Interviewer: The target is a MafI family immunity protein from Burkholderiaceae: MENKHLVKAIVDFAIFLEYTDERLLDADVALGAMEQLSGELLEMSMGERKVFAQCCADLAPSYGNREQFVRDLPVALGIDS

The starting antibody Fv, numbered sequentially along each chain, is: VH: QVQLVQSGAEVKKPGSSVKVSCKASGGLLILAIISWVRQAPGQGLEWMGWIYAVLGKTNYAQKFQGRVIITADESSNTAYMELNSLKSEDTAVYYCAKSKPRLYTSSGSFYLRSFGIWGQGTMVTVSS VL: DIVLTQTPLSLPVSLGDQASISCRSSQSVVDDDGETDLHWYLQKPGQSPKLLIYKVSNRRSGVPDRFSGSGSGTDFTLKISRVEAEDLGVYFCSQRDESNRVTFGAGTKLELK

A model of the two together, with the target as the first chain:
């Protein structure tokens, strides 16, 4: 099963929620969506969380000026301590 | 949709402490910045501090440094503000507010947005 | 420590009047992306504050277009083109500094003559 594309889909959605102009996507609505995303990811095992975090780190260089956001996304979602 | 529900009014003596709770009815409070703002009777708004729990960060207004402790509990989805060594001038309504942080700006840091969602307020009266 | 000075502190109006509220900062309030983190709140009697305008001029969803914000540098203005009864209350400006600390103006009470 190729997990890289699933993680990329999640990353791209998180980028949408974080970087979409507040006039188009209300910040409190975006926060609520981010909370739902995190809540589902928190159901993952510790091993699954580590795989997710490593995949974010592997993907991050391909995101240009979003690289740091992608690299740190597991922490920002509360799934990497 | 999300509501912040604060604990009830309190009457305290000078020298004591108060701990006000702020429960989010949904969502995941640790992903938000939770701020505390107070308002003395007939006065303006005064920012006290915030917590950004997922990053383990707090910030306090200099006036309250050493007297205020802001915490959050993930399991109960609740933030707390504890104010110690109470004085009569601490009589106020205490509000919590929830905001989405703006992540990874040009400096590589986060910053606090405007306060979009507010609790109903908790009256704390300090009297001798 | 950035000080926000609001004028006037009290603004008596008749319904239908135009109202203008000033907020002046002691120094520039520009965020890392070059935008100005100056916001406006309305607090109606007995209620929590509500966000009206964020980053100088952006109306929050659901805020009527009779509210407008403007300004640059250190001088900012909130205008109400036709005051309605539900607009009465106390208006606060706020800012965030580079350390993510917040200050508020003292407030402007919009009230009937």
């Amino acid at each position: 099963m190729e997990n890289k594309h699933l993680v990329k889909a999640i990353v791209d959605f998180a980028i949408f929620l974080e970087y979409t102009d507040e006039r188009l996507l209300d910040a409190d609505v975006a926060l609520g969506a981010m909370e739902q995303l995190s809540g589902e990811l928190l159901e993952m095992s510790m091993g699954e969380r580590k795989v997710f975090a490593q995949c974010c780190a592997d993907l991050a260089p391909s995101y240009g000026n979003r690289e740091q956001f992608v690299r740190d996304l597991p922490v920002a979602l509360g799934i990497d301590s | 949709q999300v509501q912040l529900v604060q604990s009830g009014a309190e009457v305290k003596k000078p020298g004591s402490s108060v701990k006000v709770s702020c429960k989010a009815s949904g969502g995941l409070l640790i992903l938000a910045i939770i701020s505390w703002v107070r308002q003395a009777p007939g006065q303006g708004l005064e920012w006290m501090g915030w917590i950004y729990a997922v990053l383990g960060k707090t910030n306090y207004a200099q006036k309250f440094q050493g007297r205020v402790i802001i915490t959050a509990d993930e399991s109960s989805n609740t933030a707390y503000m504890e104010l110690n060594s109470l004085k009569s001038e601490d009589t106020a309504v205490y509000y919590c507010a929830k905001s989405k942080p703006r992540l990874y700006t040009s400096s590589g840091s986060f910053y606090l947005r405007s306060f979009g969602i507010w609790g109903q307020g908790t009256m704390v009266t300090v009297s001798s | 420590d950035i000080v926000l000075t609001q004028t006037p502190l009290s603004l008596p109006v008749s319904l239908g009047d135009q109202a203008s509220i000033s907020c002046r900062s002691s120094q520039s309030v520009v965020d890392d992306d070059g935008e100005t983190d100056l916001h406006w709140y309305l607090q109606k009697p007995g209620q929590s504050p509500k966000l009206l305008i964020y980053k100088v001029s952006n109306r929050r969803s659901g805020v009527p277009d009779r509210f407008s914000g403007s300004g640059s540098g250190t001088d900012f203005t909130l205008k109400i083109s036709r005051v309605e009864a539900e607009d009465l209350g106390v208006y606060f400006c706020s800012q965030r500094d580079e350390s993510n600390r917040v200050t508020f103006g003292a407030g402007t009470k919009l009230e009937l003559k």

Designer: All structures and outcomes here are computed, so experiments might show something different.

Interviewer: The first round takes light-chain tyrosine 54 to phenylalanine and serine 61 to arginine. What do the original residues touch?

Designer: Tyr54 rests on target Glu22 and hydrogen-bonds to the Arg23 backbone; Ser61 has no steady partner. The pair is predicted to be tolerated, without gain, and is not kept. Phe54 loses the hydrogen bond, while Arg61 meets target Asp26, perhaps an even trade.

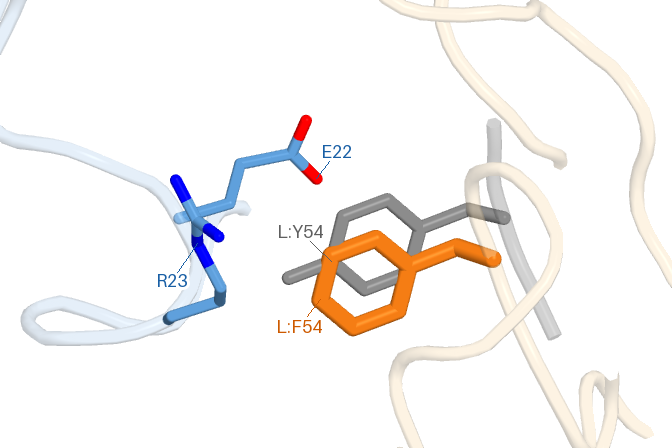
Light-chain tyrosine 54 to phenylalanine near target Glu22 and Arg23, with old side chains gray, new ones orange and target residues blue. Throughout, dashed lines are the polar contacts of just the one model drawn; a bond that most other predictions lack is treated as absent in the text.

Interviewer: What about heavy-chain lysine 100 to isoleucine with tyrosine 104 to arginine?

Designer: Lys100 forms a salt bridge with target Glu18 and lies against Ala27, Ala30 and Leu31. Tyr104 contacts target Gln68, Phe69 and Asp72. Replacing both is predicted to be severely damaging. No reliable pose emerges, so the cause is unclear.

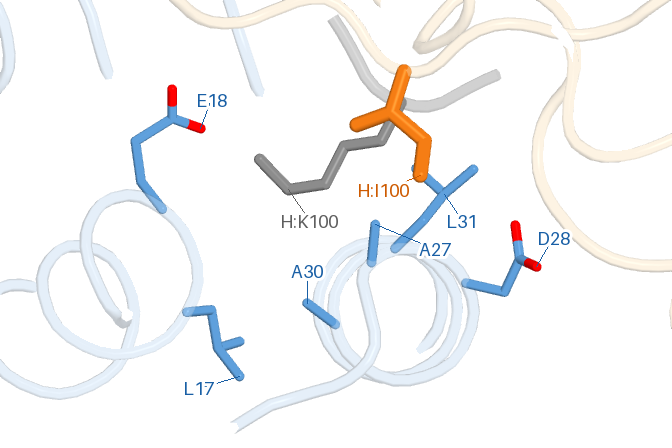
Heavy-chain lysine 100 to isoleucine near target Glu18, Ala27 and Leu31.

Interviewer: And heavy-chain serine 114 to arginine with light-chain tyrosine 54 to leucine?

Designer: Ser114 has no regular contact, and Tyr54 sits by target Glu22 and Arg23. This round is predicted to be advantageous and becomes the best design so far. Arg114 forms salt bridges with target Glu22, Asp26 and Asp28, while Leu54 still touches Glu22. Positive charge plausibly suits this acidic patch, though neither substitution is tested alone.

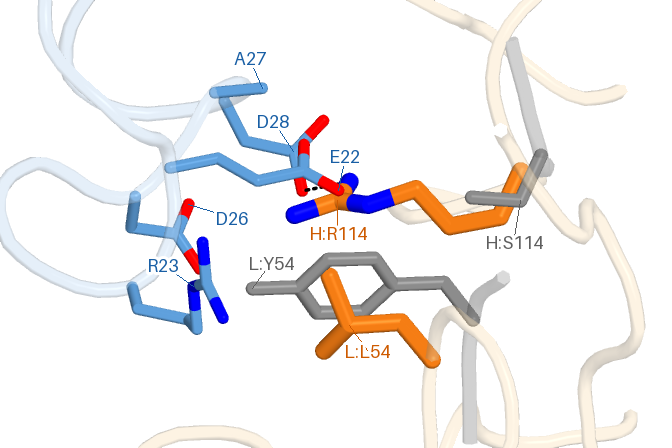
Heavy-chain serine 114 to arginine and light-chain tyrosine 54 to leucine near target Glu22, Asp26 and Asp28.

Interviewer: Next come heavy-chain glycine 27 to asparagine, arginine 114 to histidine and glycine 116 to glutamate.

Designer: Gly27 grazes target Glu35, Gly116 grazes Asp28, and Arg114 holds the acidic patch. The set is predicted to be very damaging, leaving the pose uncertain. Removing positive charge and adding negative charge there may be responsible.

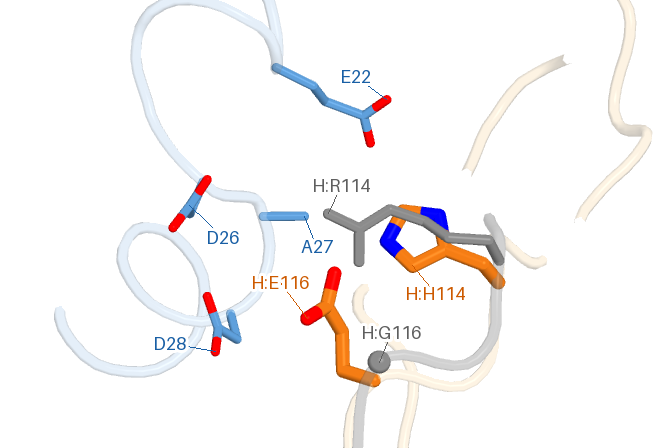
Heavy-chain arginine 114 to histidine and glycine 116 to glutamate near target Glu22, Asp26 and Asp28.

Interviewer: How about heavy-chain leucine 55 to tryptophan and glycine 116 to asparagine, plus light-chain lysine 55 to asparagine?

Designer: Leu55 and Gly116 only brush target Val75 and Asp28 respectively, while Lys55 pairs with Glu22. The combination is predicted to be damaging. Trp55 covers target Asp72, Val75 and Ala76, and Asn116 hydrogen-bonds to Asp28, but the lost Glu22 salt bridge may outweigh those additions.

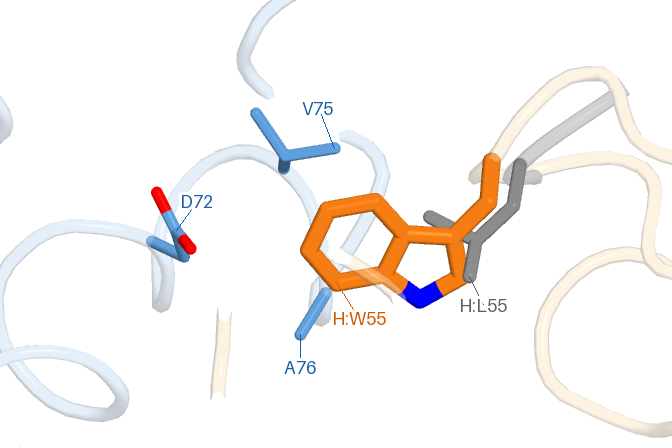
Heavy-chain leucine 55 to tryptophan near target Asp72, Val75 and Ala76.

Interviewer: What does heavy-chain lysine 98 to asparagine do alone?

Designer: Lys98 runs along target Leu31 and forms a salt bridge with Glu35. Its replacement is predicted to be strongly damaging. Asn98 hardly reaches target Asp28 and Leu31, and the bridge disappears. Lysine's length and charge probably both matter.

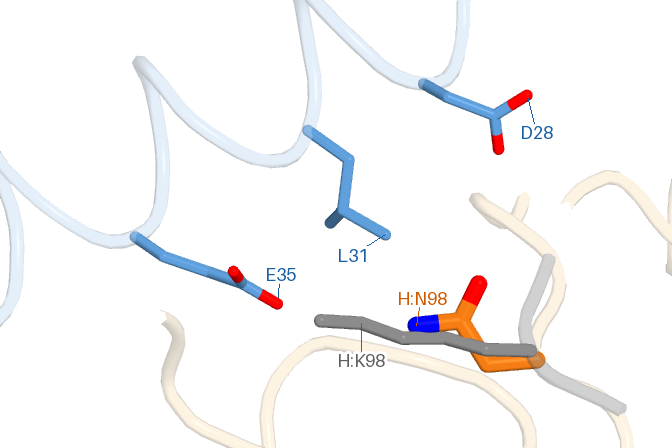
Heavy-chain lysine 98 to asparagine near target Asp28, Leu31 and Glu35.

Interviewer: Take heavy-chain leucine 28 to phenylalanine and proline 101 to glutamine, with light-chain arginine 60 to leucine.

Designer: Leu28 lies against target Glu35, Ser38 and Leu42, Pro101 skims Glu18, and Arg60 bridges Asp26 and Asp28. Together the substitutions are predicted to be highly damaging. With no dependable pose, losing Arg60's charge is only one possible explanation.

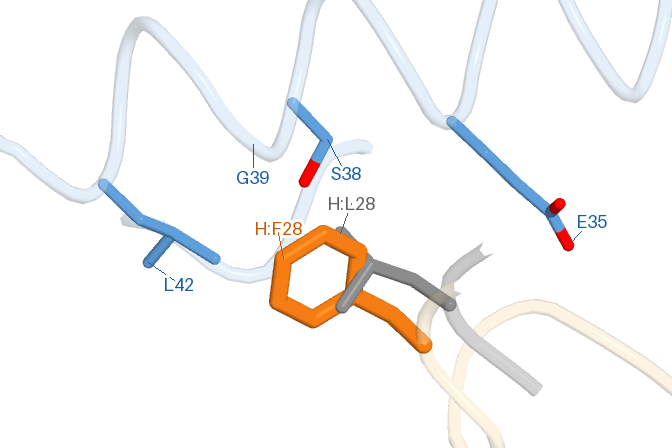
Heavy-chain leucine 28 to phenylalanine near target Glu35, Ser38 and Leu42.

Interviewer: What of heavy-chain isoleucine 30 to lysine, leucine 55 to arginine and tyrosine 104 to histidine?

Designer: Ile30 lacks a steady partner, Leu55 brushes target Val75, and Tyr104 contacts Gln68, Phe69 and Asp72. The trio is predicted to be advantageous and is carried forward. Lys30 hydrogen-bonds to the target's Gly78 backbone, Arg55 pairs with Asp72, and His104 just reaches Tyr19. The new polar contacts may offset the tyrosine's loss, but credit cannot be divided.

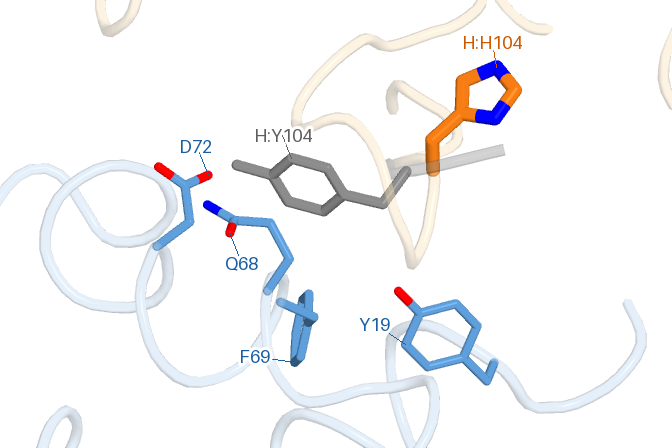
Heavy-chain tyrosine 104 to histidine near target Tyr19, Phe69 and Asp72.

Interviewer: Then heavy-chain leucine 28 to arginine and glycine 108 to glutamate?

Designer: Leu28 touches target Glu35 and Ser38, and Gly108 grazes Gln68. These are predicted to be tolerated, leaving the best design so far unchanged. Arg28 hydrogen-bonds to target Ser38 and the backbone of Leu77 and Gly78, and Glu108 skims Asp72. Heavy-chain Lys30 and Arg55 lose their partners, so gains and losses may cancel.

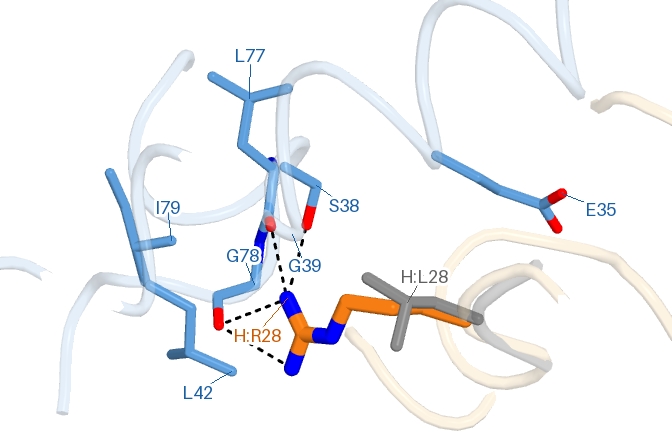
Heavy-chain leucine 28 to arginine near target Ser38, Leu77 and Gly78.

Interviewer: And heavy-chain leucine 103 to isoleucine?

Designer: Leu103 nestles against target Glu18 and Phe69, with a backbone hydrogen bond to Glu18. The predicted effect is neutral, and leucine stays. Ile103 preserves those contacts, as a similar hydrophobic residue might, and adds a backbone bond to target Tyr19, while heavy-chain Arg55 loses its salt bridge.

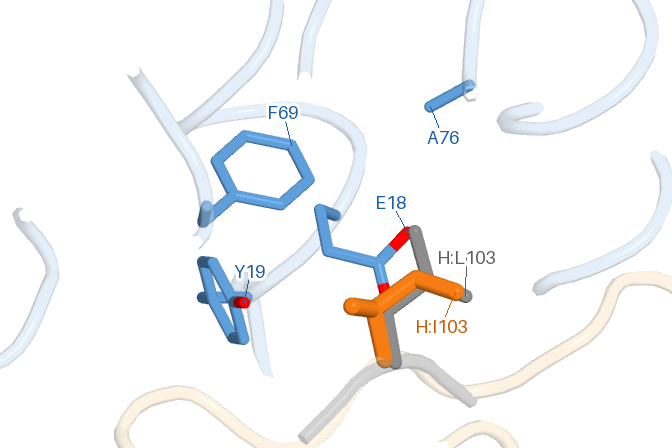
Heavy-chain leucine 103 to isoleucine near target Glu18, Tyr19 and Phe69.

Interviewer: What happens with heavy-chain leucine 28 to glutamate and leucine 31 to lysine?

Designer: Both leucines touch target Glu35; Leu28 also meets Ser38, and Leu31 meets Met34 and Leu77. Charging both is predicted to be severely damaging, and no trustworthy pose results. Glutamate might repel Glu35, and lysine may suit the hydrophobic neighbors poorly.

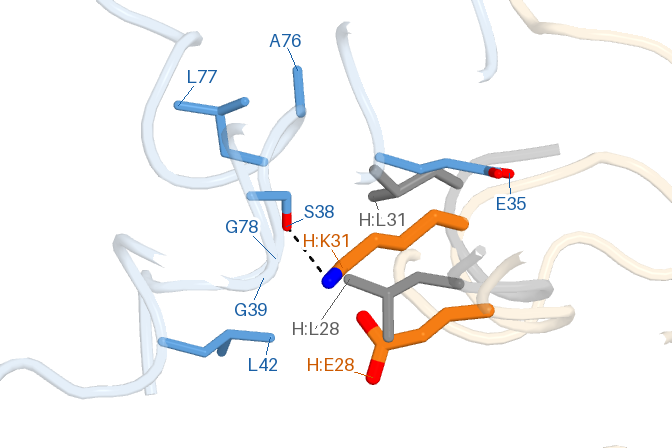
Heavy-chain leucine 31 to lysine and leucine 28 to glutamate near target Glu35, Ser38 and Leu77.

Interviewer: Consider heavy-chain serine 106 to methionine with light-chain arginine 60 to glutamate.

Designer: Ser106 brushes target Gln68, while Arg60 pairs with Asp26 and Asp28. This round is predicted to be damaging. Met106 finds target Asn65, but Glu60 puts like charge beside Asp26, and heavy-chain Arg114 loses its bridge to Glu22. Repulsion is a likely contributor.

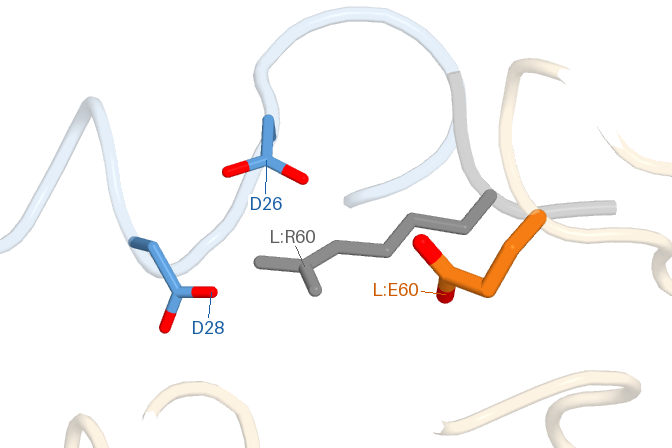
Light-chain arginine 60 to glutamate near target Asp26 and Asp28.

Interviewer: How do heavy-chain lysine 98 to phenylalanine, serine 99 to arginine and arginine 114 to phenylalanine fare?

Designer: Lys98 pairs with target Glu35, Ser99 grazes Leu31, and Arg114 engages the acidic patch. The change is predicted to be very damaging, with no convincing pose. Phenylalanines cannot form salt bridges, which probably matters here.

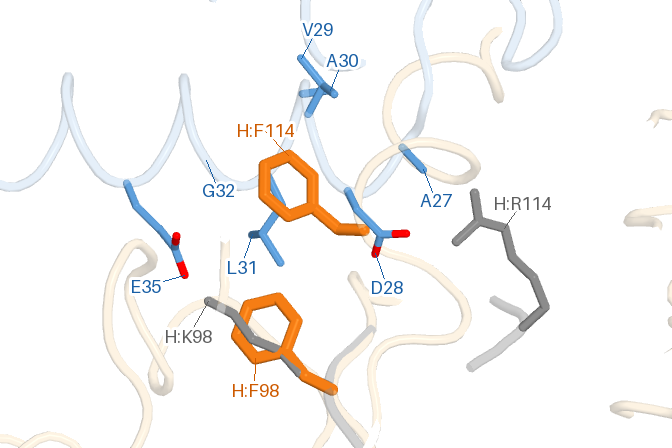
Heavy-chain arginine 114 to phenylalanine and lysine 98 to phenylalanine, overlaid on the earlier pose near target Asp28, Leu31 and Glu35.

Interviewer: And heavy-chain leucine 31 to tryptophan, leucine 103 to phenylalanine and arginine 113 to proline?

Designer: Leu31 contacts target Met34, Glu35 and Leu77, Leu103 contacts Glu18 and Phe69, and Arg113 pairs with Glu22. These are predicted to be strongly damaging. Trp31 shifts toward target Ala76, Phe103 loses the Glu18 backbone bond, and Pro113 forfeits the salt bridge. Heavy-chain Leu28 also loses contacts, so bulk and lost charge may both contribute.

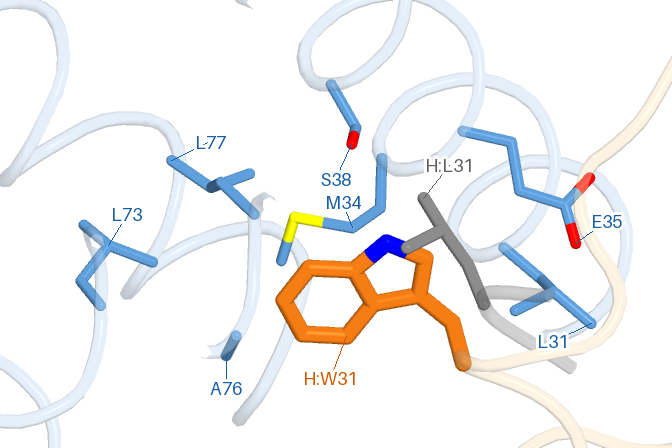
Heavy-chain leucine 31 to tryptophan near target Met34, Ala76 and Leu77.

Interviewer: What about heavy-chain valine 54 to serine with lysine 100 to glutamate?

Designer: Val54 lightly touches target Val75, Ala76 and Gly78, and Lys100 pairs with Glu18. The pair is predicted to be highly damaging, and the pose is unresolved. Glutamate facing Glu18 could be repelled.

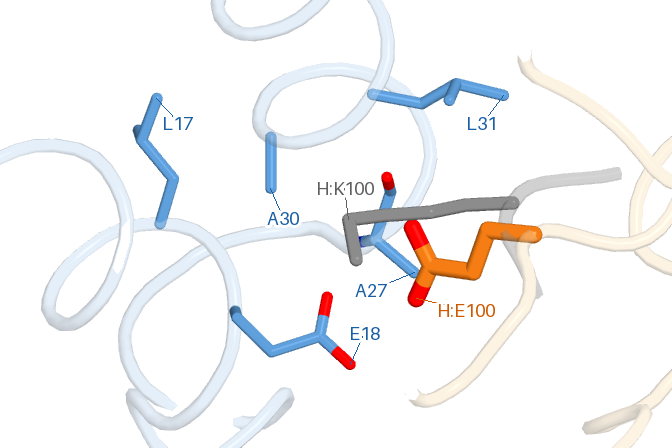
Heavy-chain lysine 100 to glutamate near target Glu18, Ala27 and Leu31.

Interviewer: And heavy-chain lysine 100 to alanine by itself?

Designer: It removes that Glu18 salt bridge and shortens a side chain lying against target Ala27, Ala30 and Leu31. The substitution is predicted to be advantageous and is kept. Ala100 still touches Ala27 and Leu31, while heavy-chain His104 now hydrogen-bonds to Glu18 and Arg113 pairs with it. A small residue may let its neighbors settle in, which the bulkier isoleucine and glutamate might not, though both came with other substitutions.

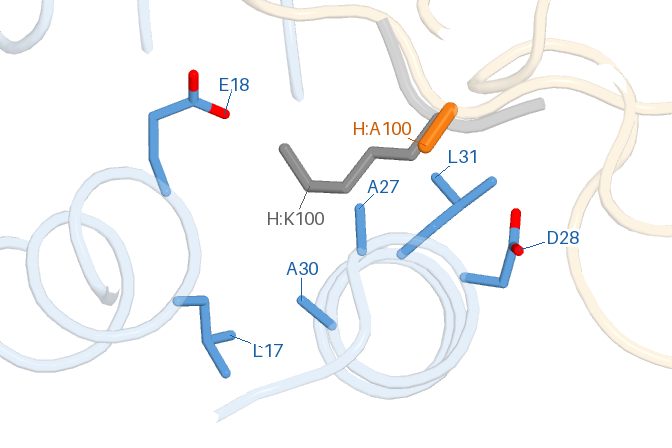
Heavy-chain lysine 100 to alanine near target Glu18, Ala27 and Leu31.

Interviewer: Which design is best overall?

Designer: This last one, predicted to bind far better than the start. It carries heavy-chain Lys30, Arg55, Ala100, His104 and Arg114, plus light-chain Leu54: VH: QVQLVQSGAEVKKPGSSVKVSCKASGGLLKLAIISWVRQAPGQGLEWMGWIYAVRGKTNYAQKFQGRVIITADESSNTAYMELNSLKSEDTAVYYCAKSAPRLHTSSGSFYLRRFGIWGQGTMVTVSS VL: DIVLTQTPLSLPVSLGDQASISCRSSQSVVDDDGETDLHWYLQKPGQSPKLLILKVSNRRSGVPDRFSGSGSGTDFTLKISRVEAEDLGVYFCSQRDESNRVTFGAGTKLELK

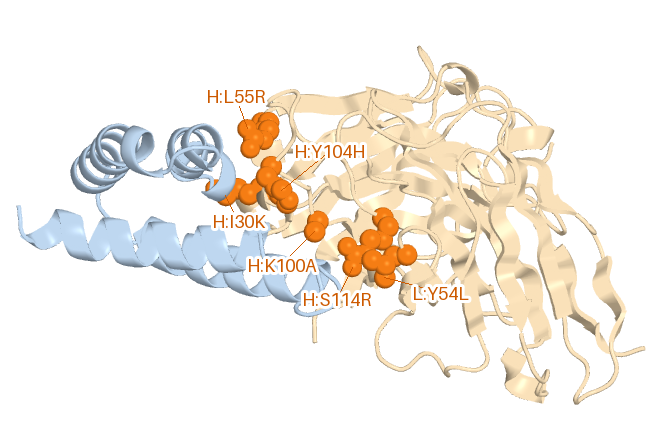
The whole final complex, with the target pale blue, the binder pale orange and side chains that differ from the start as orange spheres.

Interviewer: What does this target want from a binder?

Designer: The predictions favor long, positive side chains facing its acids: heavy-chain Lys98 at Glu35, and heavy-chain Arg113 and Arg114 with light-chain Lys55 and Arg60 around Glu22, Asp26 and Asp28. They favor a small residue at heavy-chain 100, leucine at heavy-chain 31, and leucine or isoleucine at heavy-chain 103. Heavy-chain Lys30, Arg55 and His104 are favored as a group, while heavy-chain 28 appears to accept leucine or arginine. They disfavor shortening Lys98 and, judging from combined substitutions, stripping positive charge from the acidic patch, placing glutamate beside target acids, or putting bulky rings at heavy-chain 31 and 103.